A phenylalanine on a loop between two helices is the most distinctive residue of this site on the DUF3263 domain-containing protein from Rhodococcus. The binder is an antibody Fv. All structures and outcomes here come from computation, not from measurement.

Target: MTHDEHSMLAFAMKWLPYGGGDEQMLPEFGLVPSAFYQRLQTMLISRAFLGIEFATRQQLLEQCAVKLSSPAEPIRRKRKGAQIA

Starting design: VH: DVQLQESGPSLVKPSQTLSLTCSVTGDSITLNEWSWIRKFPGNRLEYMGYVSPSGSTYYNPSLKSRISITRDTSKNQYYLDLNSVTTEDTATYYCANLFLDYWGQGTLVTVSA VL: DIVLTQSPATLSVTPGNSVSLSCRASQSVKGFLHWYQQKSHESPRLLIKYATTLESGIPSRFSGSGSGTDFTLSINSVETEDFGMYFCQQSKKESFTFGGGTKLEIK

Modelled complex:
Amino acid sequence: MTHDEHSMLAFAMKWLPYGGGDEQMLPEFGLVPSAFYQRLQTMLISRAFLGIEFATRQQLLEQCAVKLSSPAEPIRRKRKGAQIA
Amino acid sequence: DVQLQESGPSLVKPSQTLSLTCSVTGDSITLNEWSWIRKFPGNRLEYMGYVSPSGSTYYNPSLKSRISITRDTSKNQYYLDLNSVTTEDTATYYCANLFLDYWGQGTLVTVSA
Amino acid sequence: DIVLTQSPATLSVTPGNSVSLSCRASQSVKGFLHWYQQKSHESPRLLIKYATTLESGIPSRFSGSGSGTDFTLSINSVETEDFGMYFCQQSKKESFTFGGGTKLEIK
């Protein structure tokens, strides 16, 4: 795992409890959030050992999926009781 | 390319320990988590557990601590030991990585008196 | 444990027709649902990861959809090489579980 990959993973773990550090990604990494989350997702689904807990890996993957799938979807129709995310 | 190959006995008697080896080529076993899975007659798949690069393990509670997954990094191999087997442990045993995208070919182990 | 229920148990299809296979989870697995194909005397082969992502090398006639508890594997224009068993598997928890499978067979 490269120095940049270590830094991205550490950053993502730091901001995970706060909904992500989207506004800090351009200043710190030169990446817009979509590029950051795409690279993070690729790292997390790789076969390489990352040294993080299983539950944390799953939480980060969930965050990536949310951030990459619908960041600009202000009105999202959900069916009560039929849709569990 | 990562390749996994199971080896071990095809017949084990009840109450004995089932011992299998997975030989990994094309990658170092110190770089990934490595799994055992089994398929029973009737096509039921059961995840058995994994060993991590640090040597820590996860075991399926259904195996009631009968299971041990260990490794030998100098041989690039990891192992399954399943103690006190019964005929209900008859299955095809697979080695795989944690994310189950690389699988060995599988080895049928029959437990019979 | 998270139980995965697959339906139907057997699906007979004429090559060229399209089919859908269902997997339902006993509790939400969010997007941590994967699909495998297993032909006779072969190891399982990953088709779809994380509900919707096609694994490299898998034909584009395979697709996955769903999240939470209800998931679908779709095969557009079934080919003769597609017959065999299909399993879903969840990785939401370390206690990975598999569905009981759907057998896809020639009609």

Numbering is sequential along each chain. Binder residues are marked VH or VL, and unmarked residues are the target's. At the start, VH touches Arg47 and Phe49 in the loop and Arg57 on the following helix. VL meets Ile45 and the helix face bearing Phe54, Gln58, Leu61 and Glu62.

## VH 53 and 102

Would dropping VH P53I/Y102H from the panel mean missing a better binder? Yes, it is predicted to bind better, and it becomes the best design so far.

The pose shifts. In CDR-H2, VH Pro53 lay against Phe49, whereas the isoleucine meets Gly51 and Ile52. In CDR-H3, VH Tyr102 touched Arg47, and the histidine takes up Phe49. VH Trp34 also reaches Phe49, VH Leu98 reaches Phe54 and VH Asp101 reaches Ala48, although VL Lys30 stops packing on Glu62. Broader nonpolar contact probably explains the gain, but neither edit can claim it alone.

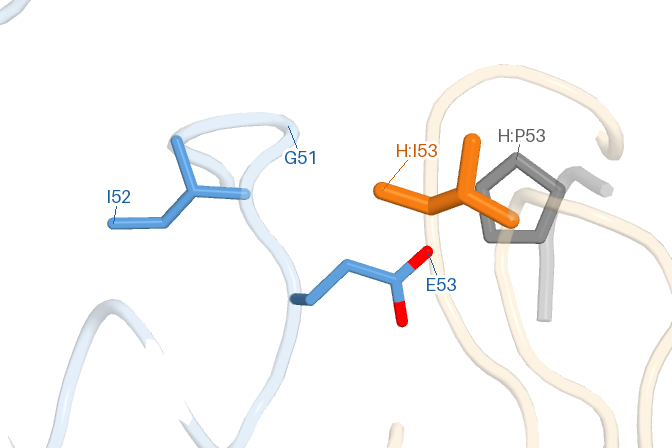
VH P53I near Gly51, Ile52 and Glu53, with the old binder laid onto the new pose; the old side chain is gray, the new one orange and the target's residues blue. These views use one predicted model apiece and draw its polar contacts as dashes; the text goes by what most predictions agree on, which may be fewer bonds.

## VL 32

Would VL F32M likely compromise the binder's hold on the target? Yes, the predicted hold weakens.

In CDR-L1, VL Phe32 rests on Gln58, Leu61 and Glu62, and on Ile84 in the target's tail. Methionine keeps only Gln58 and Leu61. A flexible chain seems to cover this helix face less well than a flat ring.

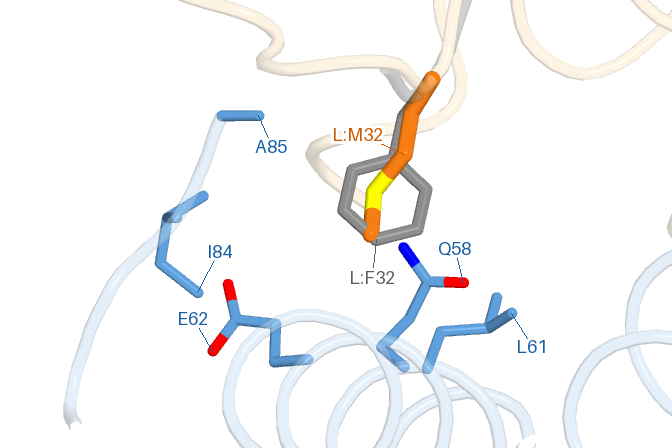
VL F32M with Gln58, Leu61, Glu62, Ile84 and Ala85.

## VH 53 and 101

Is it true that VH I53P/D101S would leave binding unaffected? No, predicted binding drops.

The restored proline leaves Gly51 and Ile52 for Phe49, and the serine loses the aspartate's contact with Ala48. As the pose shifts, VH Val2, Trp34 and Asn97 all release Phe49. Opening that enclosure is a plausible cost, whichever edit causes it.

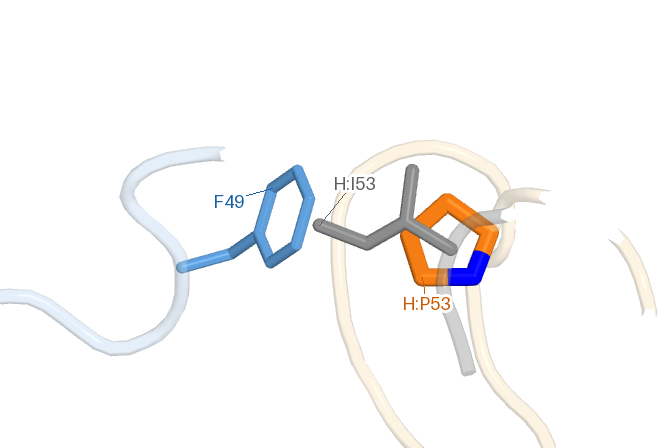
VH I53P near Phe49, with the old binder laid onto the new pose.

## VH 54 and VL 32

Does VH S54T with VL F32G confer improved recognition of the target? No, predicted recognition is far worse.

VH Ser54 only grazed Glu53, while glycine removes the whole VL Phe32 ring from the helix. That makes the glycine the likelier cause, but the variant has no reliable modelled pose in which to check.

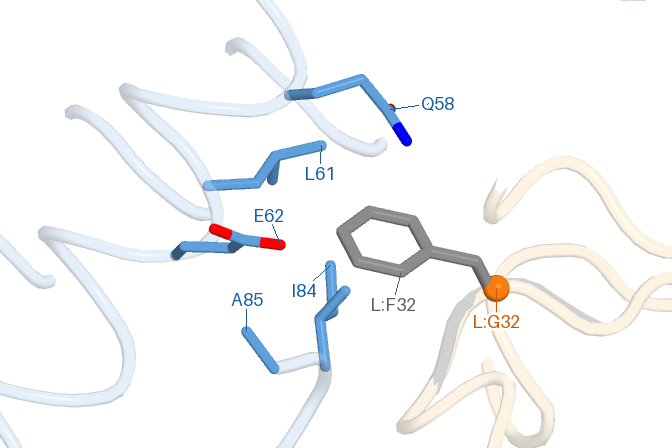
VL F32G with Gln58, Leu61, Glu62, Ile84 and Ala85, the variant laid onto the earlier design's pose.

## VL 91

I'm tempted to drop VL S91N. Would that mean missing a better binder? No, it is predicted to bind about the same, and is set aside.

Serine and asparagine at this CDR-L3 position both hydrogen-bond to Gln58 through their backbone, which is presumably why the swap matters little.

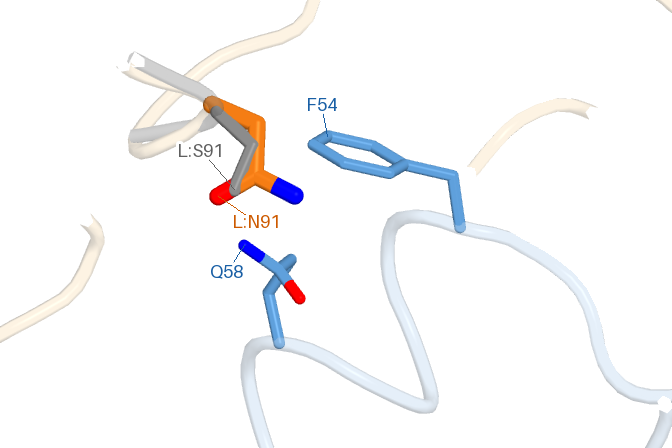
VL S91N with Phe54 and Gln58.

## VL 31 and 49

Would VL G31S/K49G likely compromise the hold on the target? Yes, the modelled hold loosens.

VL Gly31 made a backbone-to-backbone hydrogen bond with Ile84, while serine has no lasting contact. The framework residue VL Lys49 packed on Ile45 and hydrogen-bonded to the backbones of Ile45 and Ser46; glycine merely brushes Arg47. VH also rearranges, trading partners at Phe49, gaining Arg47 and losing Ile52. Either set of lost hydrogen bonds could contribute.

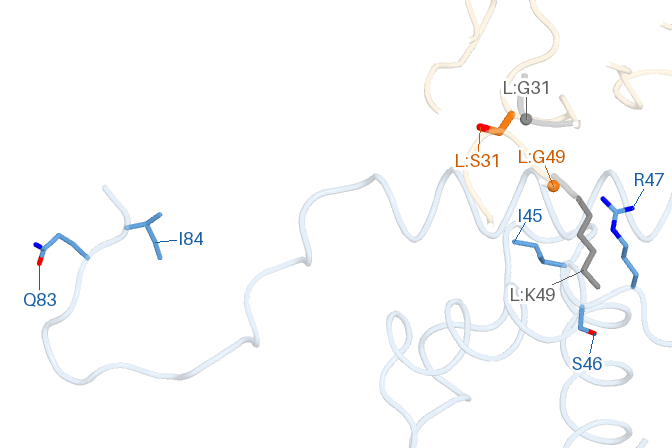
VL K49G/G31S with Ile45, Ser46, Arg47, Gln83 and Ile84.

## VH 52 and VL 30

Would VH S52R with VL K30Y leave binding unaffected? Yes, predicted binding is essentially unchanged, and neither edit is kept.

VH Ser52 hardly reached Glu53. Arginine packs against it, and the VH Ser54 backbone gains a hydrogen bond to it. However, tyrosine gives up VL Lys30's salt bridge with Glu62 and trades Ala85 for Ala82, while VH Asp101 leaves Ala48. Gains and losses may cancel.

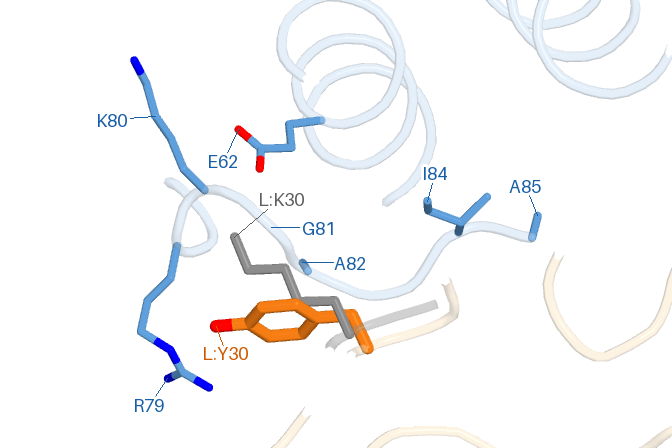
VL K30Y with Glu62 and tail residues including Ala82, Ile84 and Ala85.

## VH 102 and VL 32

Does VH H102Y with VL F32H improve recognition? No, predicted recognition is about the same, so the best design so far stands.

Tyrosine keeps the histidine's Phe49 contact and adds Ala48. VL His32 leaves the helix for the tail, hydrogen-bonding to the Ile84 backbone and touching Ala85. The VL Lys92 backbone gains a bond to Gln58, while VL Lys49 loses Ile45. The new contacts may offset the lost helix packing.

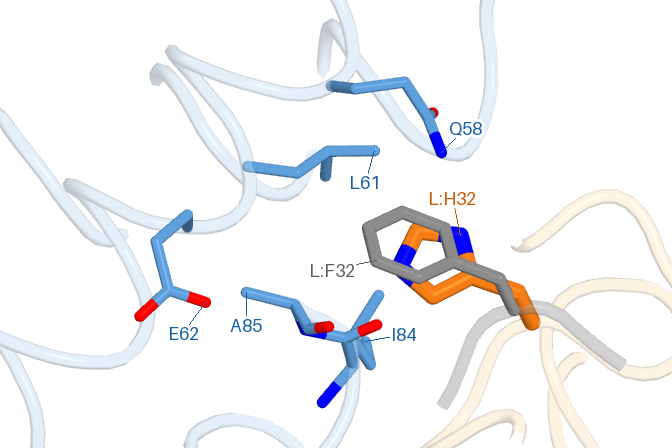
VL F32H with Gln58, Leu61, Glu62, Ile84 and Ala85.

## VL 31

Would dropping VL G31F mean missing a better binder? Yes, keep it; it is predicted to bind better and becomes the best design so far.

Glycine's backbone bond to Ile84 gives way to a ring packed on Leu61 and Ala65. This edit comes alone, so the gain is its own. Covering more of the nonpolar helix surface appears to be worth more than a bond to the tail.

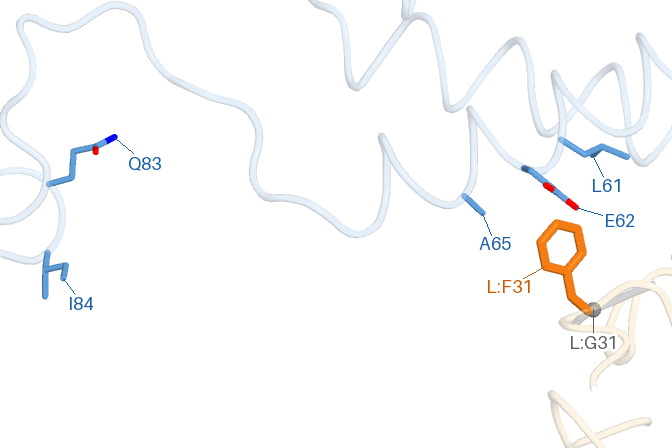
VL G31F with Leu61, Glu62, Ala65, Gln83 and Ile84.

## VL 32 and 49

Would VL F32L/K49R likely compromise the hold? Yes, the predicted hold is far weaker.

Arginine reproduces the lysine's packing and backbone hydrogen bond at Ile45. Leucine loses Glu62 and only skims Gln58 and Leu61, where phenylalanine sat firmly. The contacts point toward the leucine, consistent with the methionine variant, though it is not tested alone.

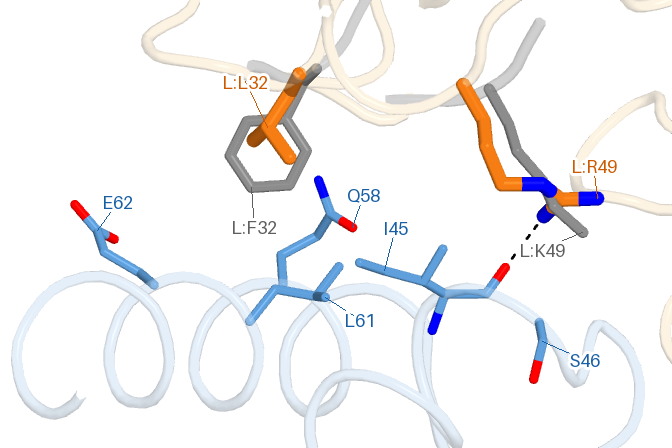
VL K49R/F32L with Ile45, Ser46, Gln58, Leu61 and Glu62.

## VH 53

Is it true that VH I53L would leave binding unaffected? Yes, the prediction hardly moves, and isoleucine stays.

Leucine keeps Gly51 and Ile52 and adds Glu53 without evident benefit. Either branched nonpolar side chain seems to suit this stretch of loop.

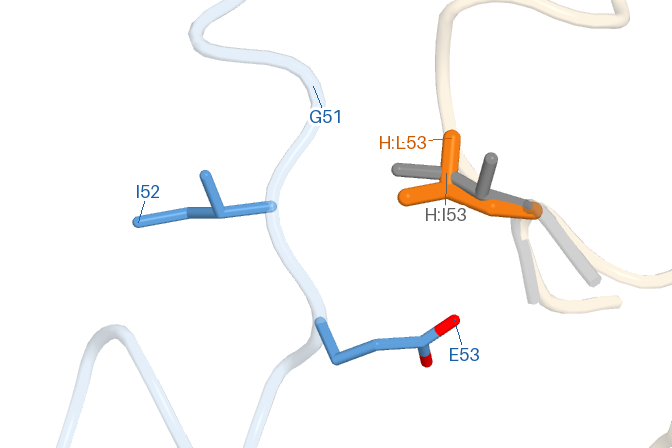
VH I53L with Gly51, Ile52 and Glu53.

## VH 50 and 98

Does VH Y50R/L98P confer improved recognition? No, predicted recognition worsens.

Arginine packs on Phe54, which VH Tyr50 scarcely touched, and VL Ser91 reaches it too. Proline, however, loses VH Leu98's contact with that ring. Polar neighbors may be poor replacements for leucine, and proline may also constrain CDR-H3.

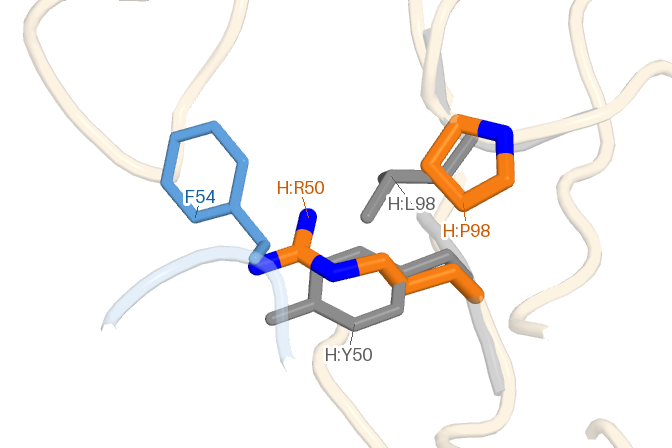
VH Y50R/L98P with Phe54.

## VH 33 and VL 31

I'm tempted to drop VH E33D with VL F31N. Would I miss a better binder? No, drop it; predicted binding declines steeply.

In CDR-H1, VH Glu33 packs on Glu53 despite their like charges and hydrogen-bonds to the Phe54 backbone. The shorter aspartate loses both and just grazes Ile52. Asparagine abandons VL Phe31's contacts with Leu61 and Ala65. Both losses could matter.

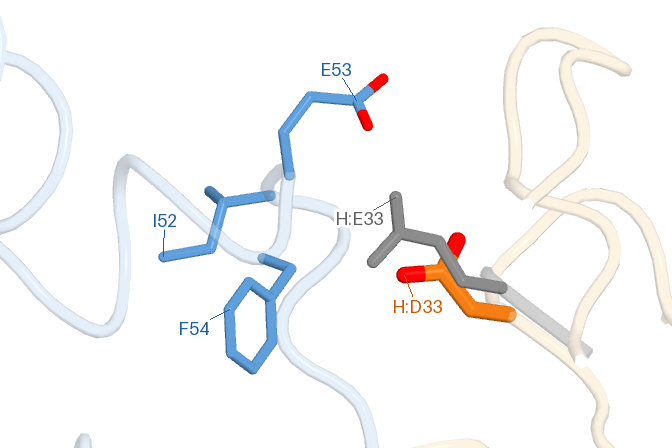
VH E33D with Ile52, Glu53 and Phe54.

## VH 54 and VL 32 again

Would VH S54Y with VL F32Y likely compromise the hold? Yes, it is expected to weaken.

VH Tyr54 packs on Glu53, which serine only brushed. VL Tyr32 keeps phenylalanine's helix contacts and adds a hydrogen bond to Glu62. The only contact lost is between VH Ile53 and Ile52, so the contacts do not clearly explain the decline.

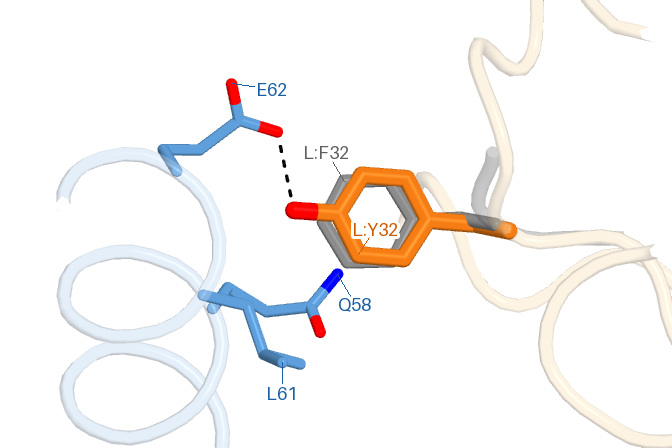
VL F32Y with Gln58, Leu61 and Glu62.

## VL 31 and 32

Would VL F31N/F32H leave binding unaffected? No, predicted binding drops sharply.

Asparagine again loses Leu61 and Ala65. Histidine makes only glancing contact with Gln58 and Leu61, without the tail contacts it found earlier. VL Lys49 moves from Ile45 to the Ser46 backbone, and the VL Lys92 backbone bonds to Gln58. These polar contacts apparently cannot replace the packing of both phenylalanines.

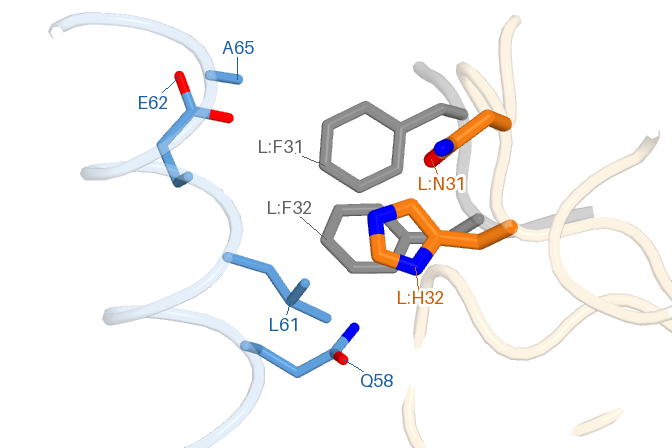
VL F31N/F32H with Gln58, Leu61, Glu62 and Ala65.

## VH 99

Does VH F99Y improve recognition? No, predicted recognition stays about level, and the edit is not kept.

In CDR-H3, VH Phe99 packs on Phe54 and Arg57. Tyrosine retains only Arg57, and VH Asp101 leaves Ala48, which suggests that neither lost contact is essential.

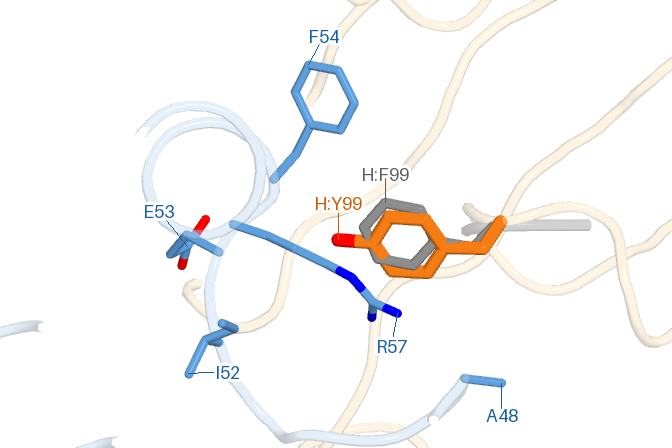
VH F99Y with Ala48, Ile52, Glu53, Phe54 and Arg57.

## VH 52 and 99

Would dropping VH S52R/F99L mean missing a better binder? Yes, it is predicted to bind better, and both edits are carried forward.

Arginine again packs on Glu53, which serine barely reached, and VH Ile53 joins it. Leucine keeps Arg57 and trades Phe54 for Ala48, which VH Asp101 releases. A positive charge beside Glu53 and VH Glu33 may ease their repulsion, and this time VL Lys30 keeps its salt bridge. Neither edit is tested alone, so the gain belongs to the pair.

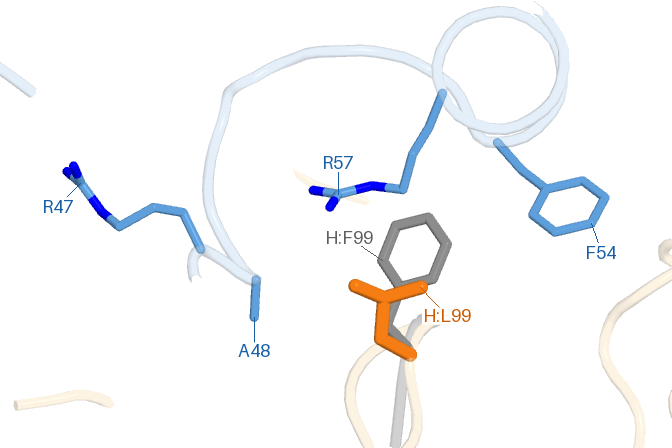
VH F99L with Arg47, Ala48, Phe54 and Arg57.

## What the target wants

The best design overall carries VH S52R/P53I/F99L/Y102H and VL G31F. It is predicted to bind far better than the start, with a confidently modelled interface.

Final design: VH: DVQLQESGPSLVKPSQTLSLTCSVTGDSITLNEWSWIRKFPGNRLEYMGYVRISGSTYYNPSLKSRISITRDTSKNQYYLDLNSVTTEDTATYYCANLLLDHWGQGTLVTVSA VL: DIVLTQSPATLSVTPGNSVSLSCRASQSVKFFLHWYQQKSHESPRLLIKYATTLESGIPSRFSGSGSGTDFTLSINSVETEDFGMYFCQQSKKESFTFGGGTKLEIK

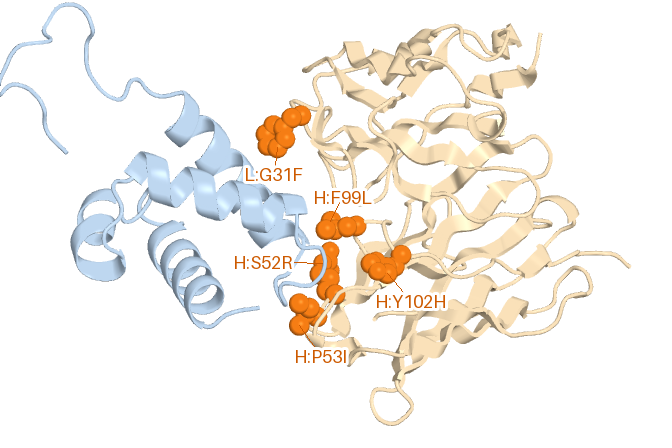
The whole final complex, target pale blue and binder pale orange, with side chains that differ from the start as orange spheres.

On the helix, the predictions favor phenylalanines at VL 31 and 32, covering Gln58, Leu61, Glu62 and Ala65. Around them, the best design has VL Lys30 and Lys92 pairing with Glu62, and VL Lys49 and Tyr50 holding Ile45. VL 91 works through its backbone and accepts serine or asparagine.

At the loop, they favor enclosing Phe49 with VH Val2, Asn32, Trp34, Asn97 and a ring at VH 102, and placing isoleucine or leucine at VH 53. The favored combination also has VH Arg52 beside Glu53, VH Glu33 reaching the Phe54 backbone, VH Leu98 on the Phe54 ring, and VH Leu99 between Ala48 and Arg57.

The predictions argue most clearly against smaller or aliphatic replacements for the VL phenylalanines, although histidine at VL 32 is tolerated in a variant where it reaches the tail. Proline at VH 53 or 98, aspartate at VH 33 and glycine at VL 49 also appear in weaker predicted binders, but only alongside other edits, so those cautions are less certain.